Interviewer: The starting design is an antibody Fv against a BON domain-containing protein from Rhizobium.

Target: MVGILNLLTIRPCPTVPAVRRRIEEALKRSAEVDAGGISVKVQDDKVVLEGGVCAWHERGVAERTAWSVPGVTAVENHIRIN

Starting design: VH: QVQLQESGPGLVKPSETLSLTCTVSGGSISGDLMWYGWIRQPPGKGLEWIGSILGSVRTDYNPSLKSRVTISVDTSKNQFSLKMNSMTAADTAVYYCARDGDFGPLSAPGFPNIAYDYWGQGTLVTVSS VL: QSALTQPPSVSGAPGQRVAISCTGSSANIGAGSYVHWYQQLPRTAPKLLIYGNSERPSGVPDRFSGSQSGTSASLVITGLQPEDEADYFCQSADSSLKAQVFGTGTKVTVL

Modelled complex:
């Protein structure tokens, strides 16, 4: 599948789908947070986090993860502590 | 327990480059995905944010200093560093390294909002001939 | 100039209440950016005293409280004690300057 390989080389400007996927993948790799309870929305260059976690630490991890992705200029964190 | 320690020269000549290092213990700069930063304070004056690094992947600088400041990470030594070019007498200050607290979301739309909970003891840097 | 303005000094007798204002703008506190407060004792590093407008880190007495309204924030110290004599700084983020911004600082004197 030649087209799949080309998707792996998006370099000059991140797109909205790539930003959301990078955040979701980073949350899944985190041992400190359950990514299943977090919803990620991307509106242009803004990230909106929603859902619930068990501790303040997890909410902080989710937000810092969003800020770590190239192209993100704003984060709104609406994650609740269950 | 996270601890931070600044190291570097206490005296720098005008026009030369300041190089400071912050050694982190009780945490992992590349592994913990926390904001680490440099803040300075001229003697008897207020605090000025120089810049911050998130993990080893994102760096933000004070725009008034950005042209002459570089913050970098040495993951093998668990250290992060400040280089500041073209030092002048106005750059004489105590330089602190610091880390974000683990308090949850402290964001504002348009720029990260950081609450610095861990501080080094500070190192005085004097710019003089 | 600083994006956050504080009075240069405030004073009170032991047991009294003092308040420190932190005046910002629509680009920082007025945009909903959280305000943090630091206590700096003489010849020491700043210590985080209040974060997220009103939250106290573990170990900070409840006689310290913070609040935010509009483009301004306030730190209140009740039951003032001699060891509270220090410099106090507010801090927030400014979306226009793209920076963390500290207040001008307030010296608290215990009479």
């Amino acid at each position: 599948m030649v087209g799949i390989l080309n998707l792996l080389t998006i370099r000059p400007c991140p797109t909205v789908p790539a930003v959301r996927r990078r955040i979701e993948e980073a949350l899944k790799r985190s041992a400190e947070v359950d990514a299943g309870g977090i919803s990620v929305k991307v509106q242009d260059d803004k990230v909106v986090l929603e859902g619930g976690v068990c501790a303040w630490h997890e909410r902080g991890v989710a937000e810092r993860t969003a800020w770590s992705v190239p192209g993100v200029t704003a984060v709104e964190n609406h994650i609740r502590i269950n | 327990q996270v601890q931070l320690q600044e190291s570097g020269p206490g005296l720098v000549k005008p026009s030369e480059t300041l190089s400071l290092t912050c050694t982190v213990s009780g945490g992992s700069i590349s592994g913990d995905l926390m904001w680490y930063g440099w803040i300075r304070q001229p003697p008897g004056k207020g605090l000025e944010w120089i810049g911050s690094i998130l993990g080893s992947v994102r760096t933000d600088y004070n725009p008034s200093l950005k042209s002459r400041v570089t913050i970098s990470v040495d993951t093998s030594k668990n250290q992060f560093s400040l280089k500041m070019n073209s030092m002048t007498a106005a750059d004489t200050a105590v330089y602190y390294c610091a880390r974000d607290g683990d308090f949850g979301p402290l964001s504002a739309p348009g720029f990260p909002n950081i609450a610095y909970d861990y501080w080094g003891q500070g190192t005085l840097v004097t710019v003089s001939s | 100039q600083s994006a956050l303005t504080q009075p240069p000094s405030v004073s009170g007798a032991p047991g009294q209440r003092v308040a420190i204002s932190c005046t910002g703008s629509s680009a920082n506190i007025g945009a909903g950016s959280y305000v943090h407060w630091y206590q700096q004792l003489p010849r020491t590093a700043p210590k985080l005293l209040i974060y997220g407008n009103s939250e106290r880190p573990s170990g900070v007495p409840d006689r310290f409280s913070g609040s935010q309204s509009g483009t301004s924030a306030s730190l209140v110290i009740t039951g003032l004690q001699p060891e509270d004599e220090a410099d106090y700084f507010c801090q927030s983020a400014d979306s226009s300057l793209k920076a963390q911004v500290f207040g001008t600082g307030t010296k608290v004197t215990v009479l």

How does it sit?

Designer: All structures and outcomes here are computed rather than measured. Numbering is sequential along each chain; binder residues carry VH or VL, and the rest are the target's.

The VH loops lie against a target helix. VH L33, M34, W35 and L54 surround R64, which forms a salt bridge with VH D102. VH W35, L54, R58 and P112 rest against W67. VH R58 also hydrogen-bonds to the backbone of W67 and V72, and VH S107 to E63.

Interviewer: With L to N at VH position 33 and S to T at VH position 107, would it lose grip?

Designer: Yes, its predicted grip loosens. No reliable pose emerges, so the cause is uncertain. Asparagine may lose leucine's packing against R64 and T65, or threonine's extra methyl may crowd the bonds to E63.

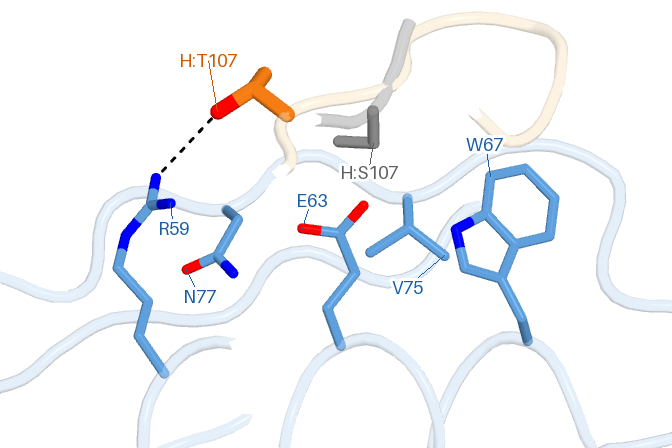
S to T at VH position 107 near R59, E63 and W67, with the old side chain gray, the new orange and target residues blue. In every panel, a dashed line is a polar contact in that particular model; the text counts only contacts that most of the models share.

Interviewer: Should I prioritize R to G at VH position 58 with D to Y at VH position 102?

Designer: No, predicted binding falls. This candidate can't be placed with confidence, but glycine cannot reproduce arginine's side-chain hydrogen bonds, and tyrosine lacks the charge that pairs with R64. Either loss could matter.

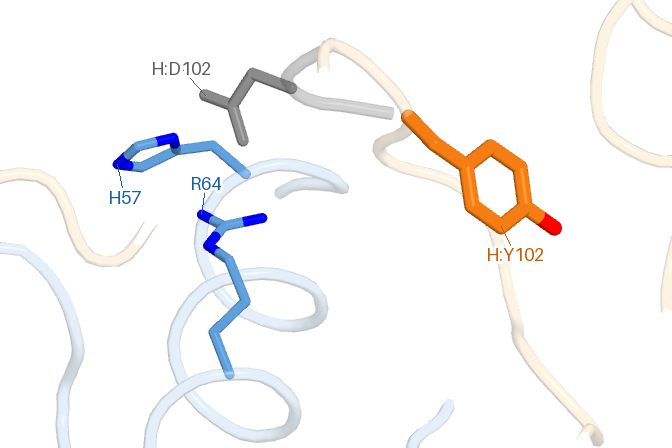
D to Y at VH position 102, laid onto the earlier pose, near H57 and R64.

Interviewer: What's your verdict on G to L at VH position 104 with G to S at VH position 110: help, hindrance or neither?

Designer: Neither, really, in the predictions, so the starting design stays. Leucine settles against W56 and R59, where glycine only grazes W56 and G60, and serine remains at the fringe near T73 and A74. The added contact brings no evident benefit.

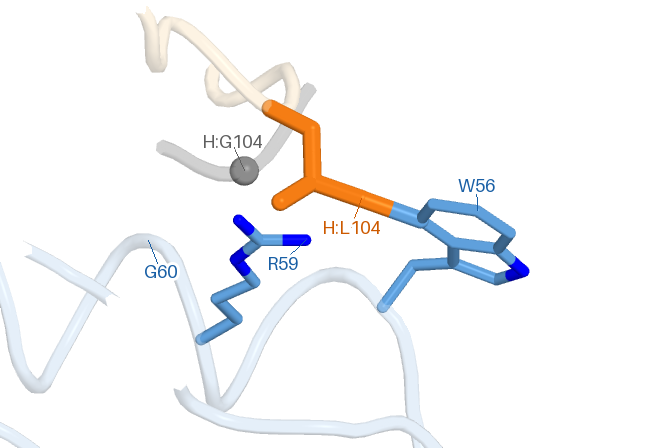
G to L at VH position 104, with W56, R59 and G60.

Interviewer: Would R to S at VH position 58 with P to A at VH position 112 cost it grip?

Designer: Yes, a looser hold is expected. There is no dependable pose, but both original residues lean on W67. Smaller side chains may leave that ring less covered, and serine probably cannot reach the backbone that arginine bonds to.

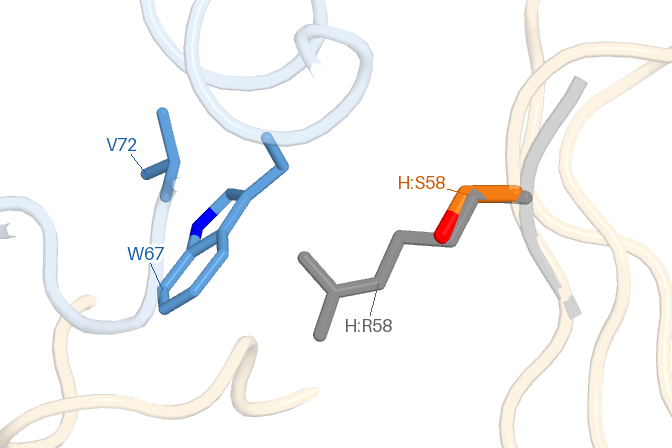
R to S at VH position 58, laid onto the earlier pose, beside W67 and V72.

Interviewer: Is L to F at VH position 106 with K to R at VL position 98 worth prioritizing?

Designer: Yes, predicted binding rises, and this becomes the working design. Leucine only brushes E63, whereas phenylalanine lies against W56, an aromatic partner. VL R98 just reaches T73, where lysine has no lasting contact. VH G104 and P105 also pick up contacts with R64. The new ring looks the likelier cause, though neither substitution is tested alone.

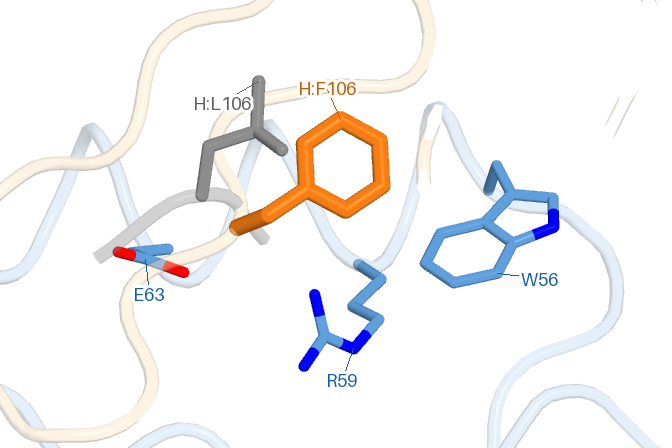
L to F at VH position 106, with W56, R59 and E63.

Interviewer: Is D to F at VH position 60 a help, a hindrance or neither?

Designer: A help to modelled binding, and it is carried forward. Aspartate makes no consistent contact, while phenylalanine meets W67, plausibly burying more of that tryptophan. VH R58 trades its packing on W67 for a hydrogen bond to the V69 backbone. The gain comes despite a lost salt bridge between VH D100 and R64.

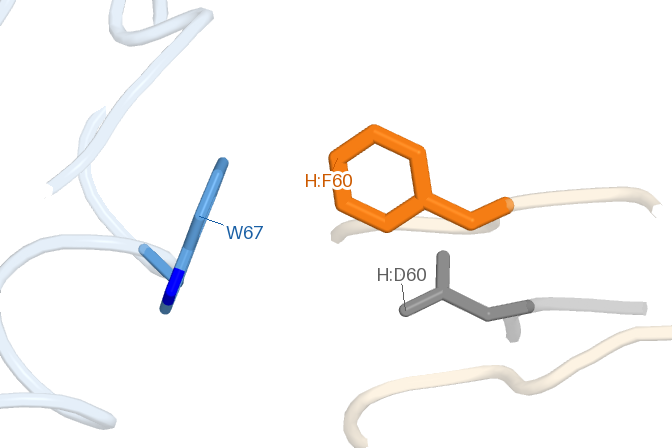
D to F at VH position 60, beside W67.

Interviewer: Would grip loosen with R to V at VH position 58 and Y to N at VL position 34?

Designer: Yes, that is the prediction. Valine touches S68 but cannot make arginine's hydrogen bonds to the backbone of W67, V69 and V72. Asparagine gives up tyrosine's contact with W56. Both ends of the interface lose something, so either could be responsible.

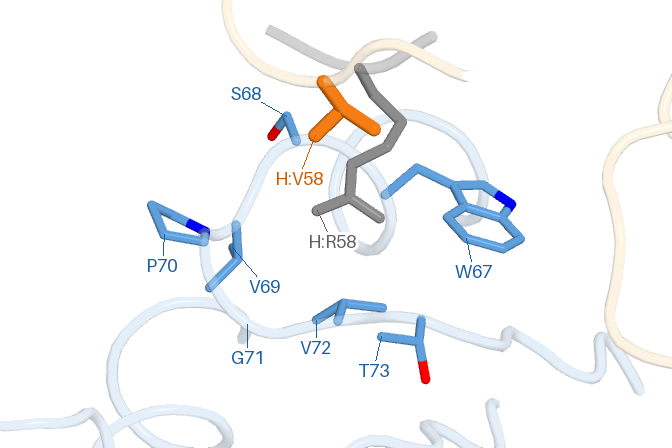
R to V at VH position 58, with W67, S68, V69 and V72.

Interviewer: Should I favor L to Y at VH position 33 with F to L at VH position 103?

Designer: No, computed binding drops. Tyrosine keeps leucine's backbone bond to R64 and its contact with S68, and VH position 103 stays marginal near W56. R64 loses its bond from VH G104 but gains salt bridges with VH D100 and D102. These contacts don't clearly explain the decline.

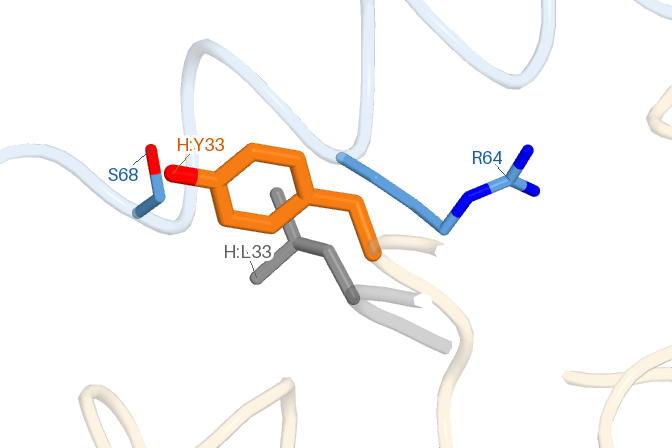
L to Y at VH position 33, with R64 and S68.

Interviewer: Your verdict on R to I at VH position 58 with F to L at VH position 111?

Designer: A large predicted hindrance. Isoleucine rests on W67 without arginine's hydrogen bonds. VH position 111 hardly meets the target either way, yet nearby VH S107 loses a bond to E63 and VH G110 its bond to V75. The phenylalanine may help hold that loop in shape.

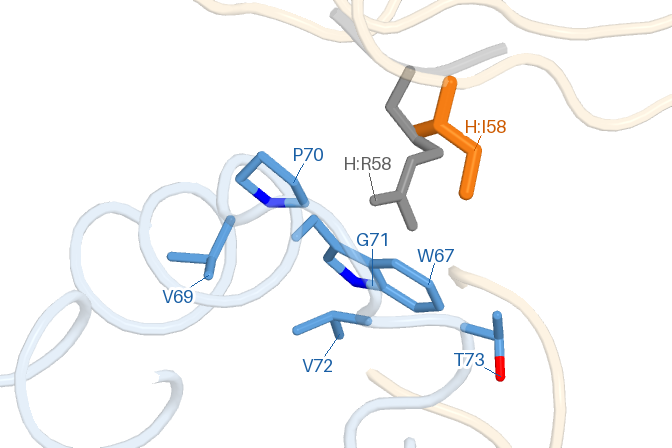
R to I at VH position 58, with W67, V69 and V72.

Interviewer: Would a candidate with W to I at VH position 35 and R to W at VH position 58 lose its hold?

Designer: Yes, its expected grip is far weaker. Without a trustworthy pose I can only infer why: isoleucine offers less surface to R64 and W67, and a rigid tryptophan is unlikely to reproduce arginine's spread of hydrogen bonds.

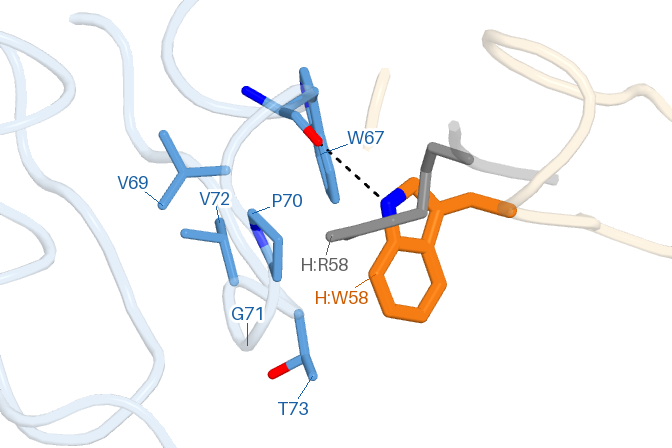
R to W at VH position 58, near W67, V69 and V72.

Interviewer: Does L to Y at VH position 54 deserve priority?

Designer: Yes, predicted binding improves, and it joins the working design. Tyrosine keeps leucine's packing against R64, W67 and S68 and adds a hydrogen bond to the R64 backbone. A ring tipped with a hydroxyl seems to suit this spot by doing both jobs. Other contacts adjust too, with VH F103 now meeting W56.

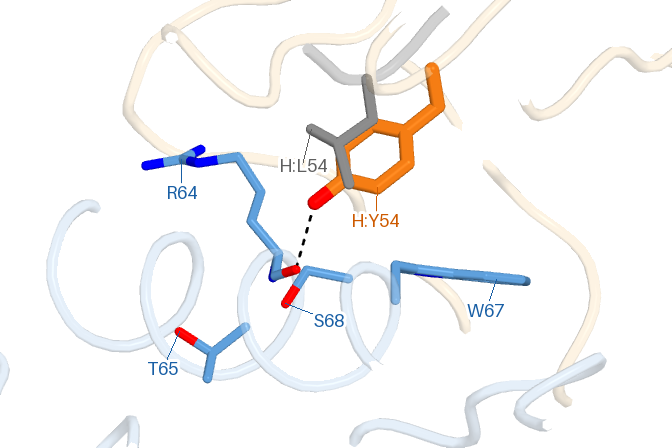
L to Y at VH position 54, with R64, T65, W67 and S68.

Interviewer: How do you judge P to A at VH position 109 with Y to F at VL position 51?

Designer: A help, as modelled, and both are kept. Alanine skims E76 just as proline does, and the framework phenylalanine lies against W56 just as tyrosine does. A backbone hydrogen bond forms between VH G110 and V75, perhaps because removing proline frees the loop, but the credit can't be divided.

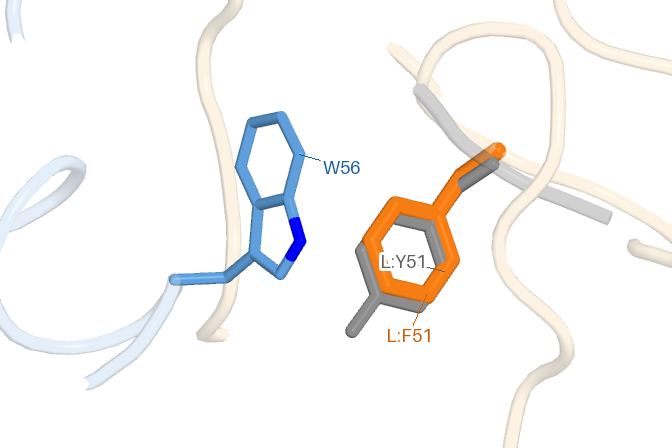
Y to F at VL position 51, beside W56.

Interviewer: Would S to W at VH position 107 with F to D at VL position 51 weaken the grip?

Designer: Yes, the predicted grip loosens greatly, and the pose is unresolved. Serine bonds to E63 and the N77 backbone in a space where tryptophan probably won't fit. Aspartate, meanwhile, replaces a ring next to W56 with a charge.

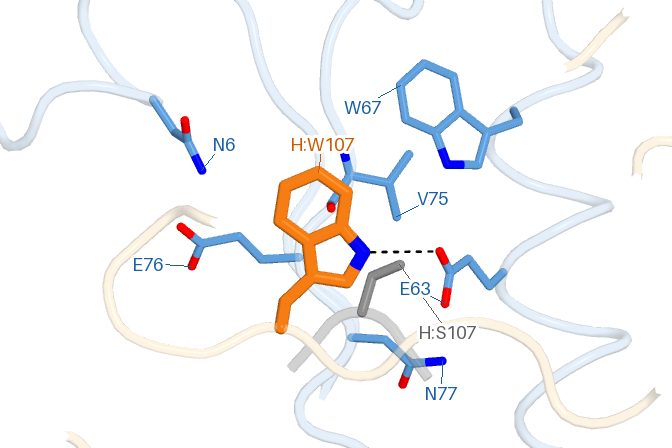
S to W at VH position 107, with E63, W67, V75 and N77.

Interviewer: Should I prioritize Y to E at VL position 34?

Designer: No, predicted binding falls sharply. Tyrosine lies against W56, while glutamate finds no stable partner. VH G104 and P105 also lose contacts with R64, and VH S107 its backbone bond to E63. As a lone substitution, it suggests that this tyrosine both covers W56 and supports that VH loop.

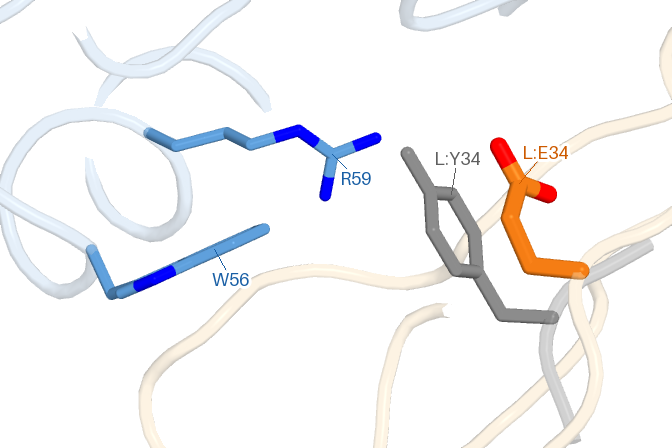
Y to E at VL position 34, with W56 and R59.

Interviewer: And Y to N at VH position 54 with F to Q at VL position 51: help, hindrance or neither?

Designer: A major hindrance to computed binding. Asparagine only grazes S68, giving up tyrosine's hold on R64 and W67, and glutamine loses phenylalanine's contact with W56. The binder shifts position as well. Polar amides appear to be poor stand-ins for this pair of rings.

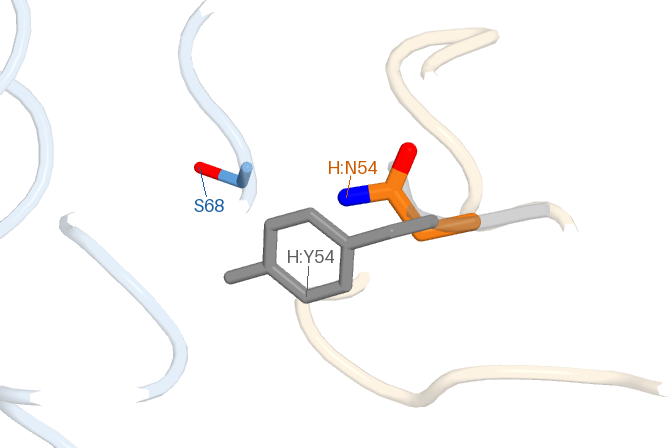
Y to N at VH position 54 near S68, with the old binder laid onto the new pose.

Interviewer: Which design comes out best overall?

Designer: The working design carrying VH Y54, F60, F106 and A109 with VL F51 and R98. It is predicted to bind far better than the start, and its interface is confidently modelled.

Its sequence: VH: QVQLQESGPGLVKPSETLSLTCTVSGGSISGDLMWYGWIRQPPGKGLEWIGSIYGSVRTFYNPSLKSRVTISVDTSKNQFSLKMNSMTAADTAVYYCARDGDFGPFSAAGFPNIAYDYWGQGTLVTVSS VL: QSALTQPPSVSGAPGQRVAISCTGSSANIGAGSYVHWYQQLPRTAPKLLIFGNSERPSGVPDRFSGSQSGTSASLVITGLQPEDEADYFCQSADSSLRAQVFGTGTKVTVL

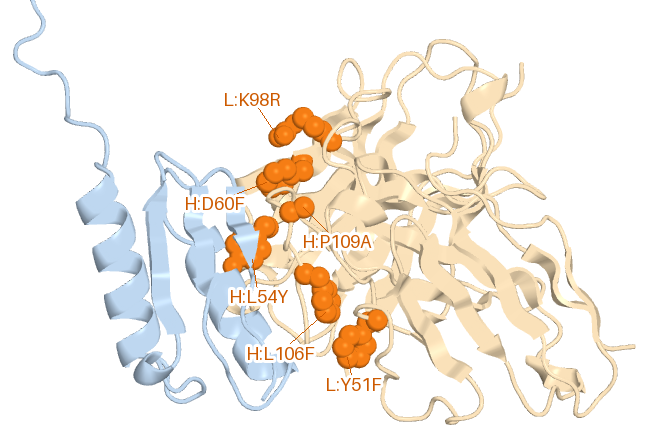
The final complex, with the target pale blue, the binder pale orange and side chains that differ from the start as orange spheres.

Interviewer: So what does this target want from a binder?

Designer: The predictions favor aromatic rings around its tryptophans: VH F103 and F106 with VL Y34 and F51 at W56, and VH W35, Y54 and F60 at W67, alongside VH P112. At R64 they favor packing combined with hydrogen bonds, as VH Y54 provides, supported by the backbones of VH L33, G101 and G104. VH D100 supplies a salt bridge, though gaining salt bridges doesn't guarantee improvement.

They also favor arginine at VH position 58, reaching the backbone of W67, V69 and V72, and a small serine at VH position 107 for E63. Every candidate replacing either fares worse, although always with a second substitution present. They argue against swapping the rings beside W56 for acidic or amide side chains, and suggest care even with residues that scarcely touch the target, such as VH F111, which may shape a binding loop.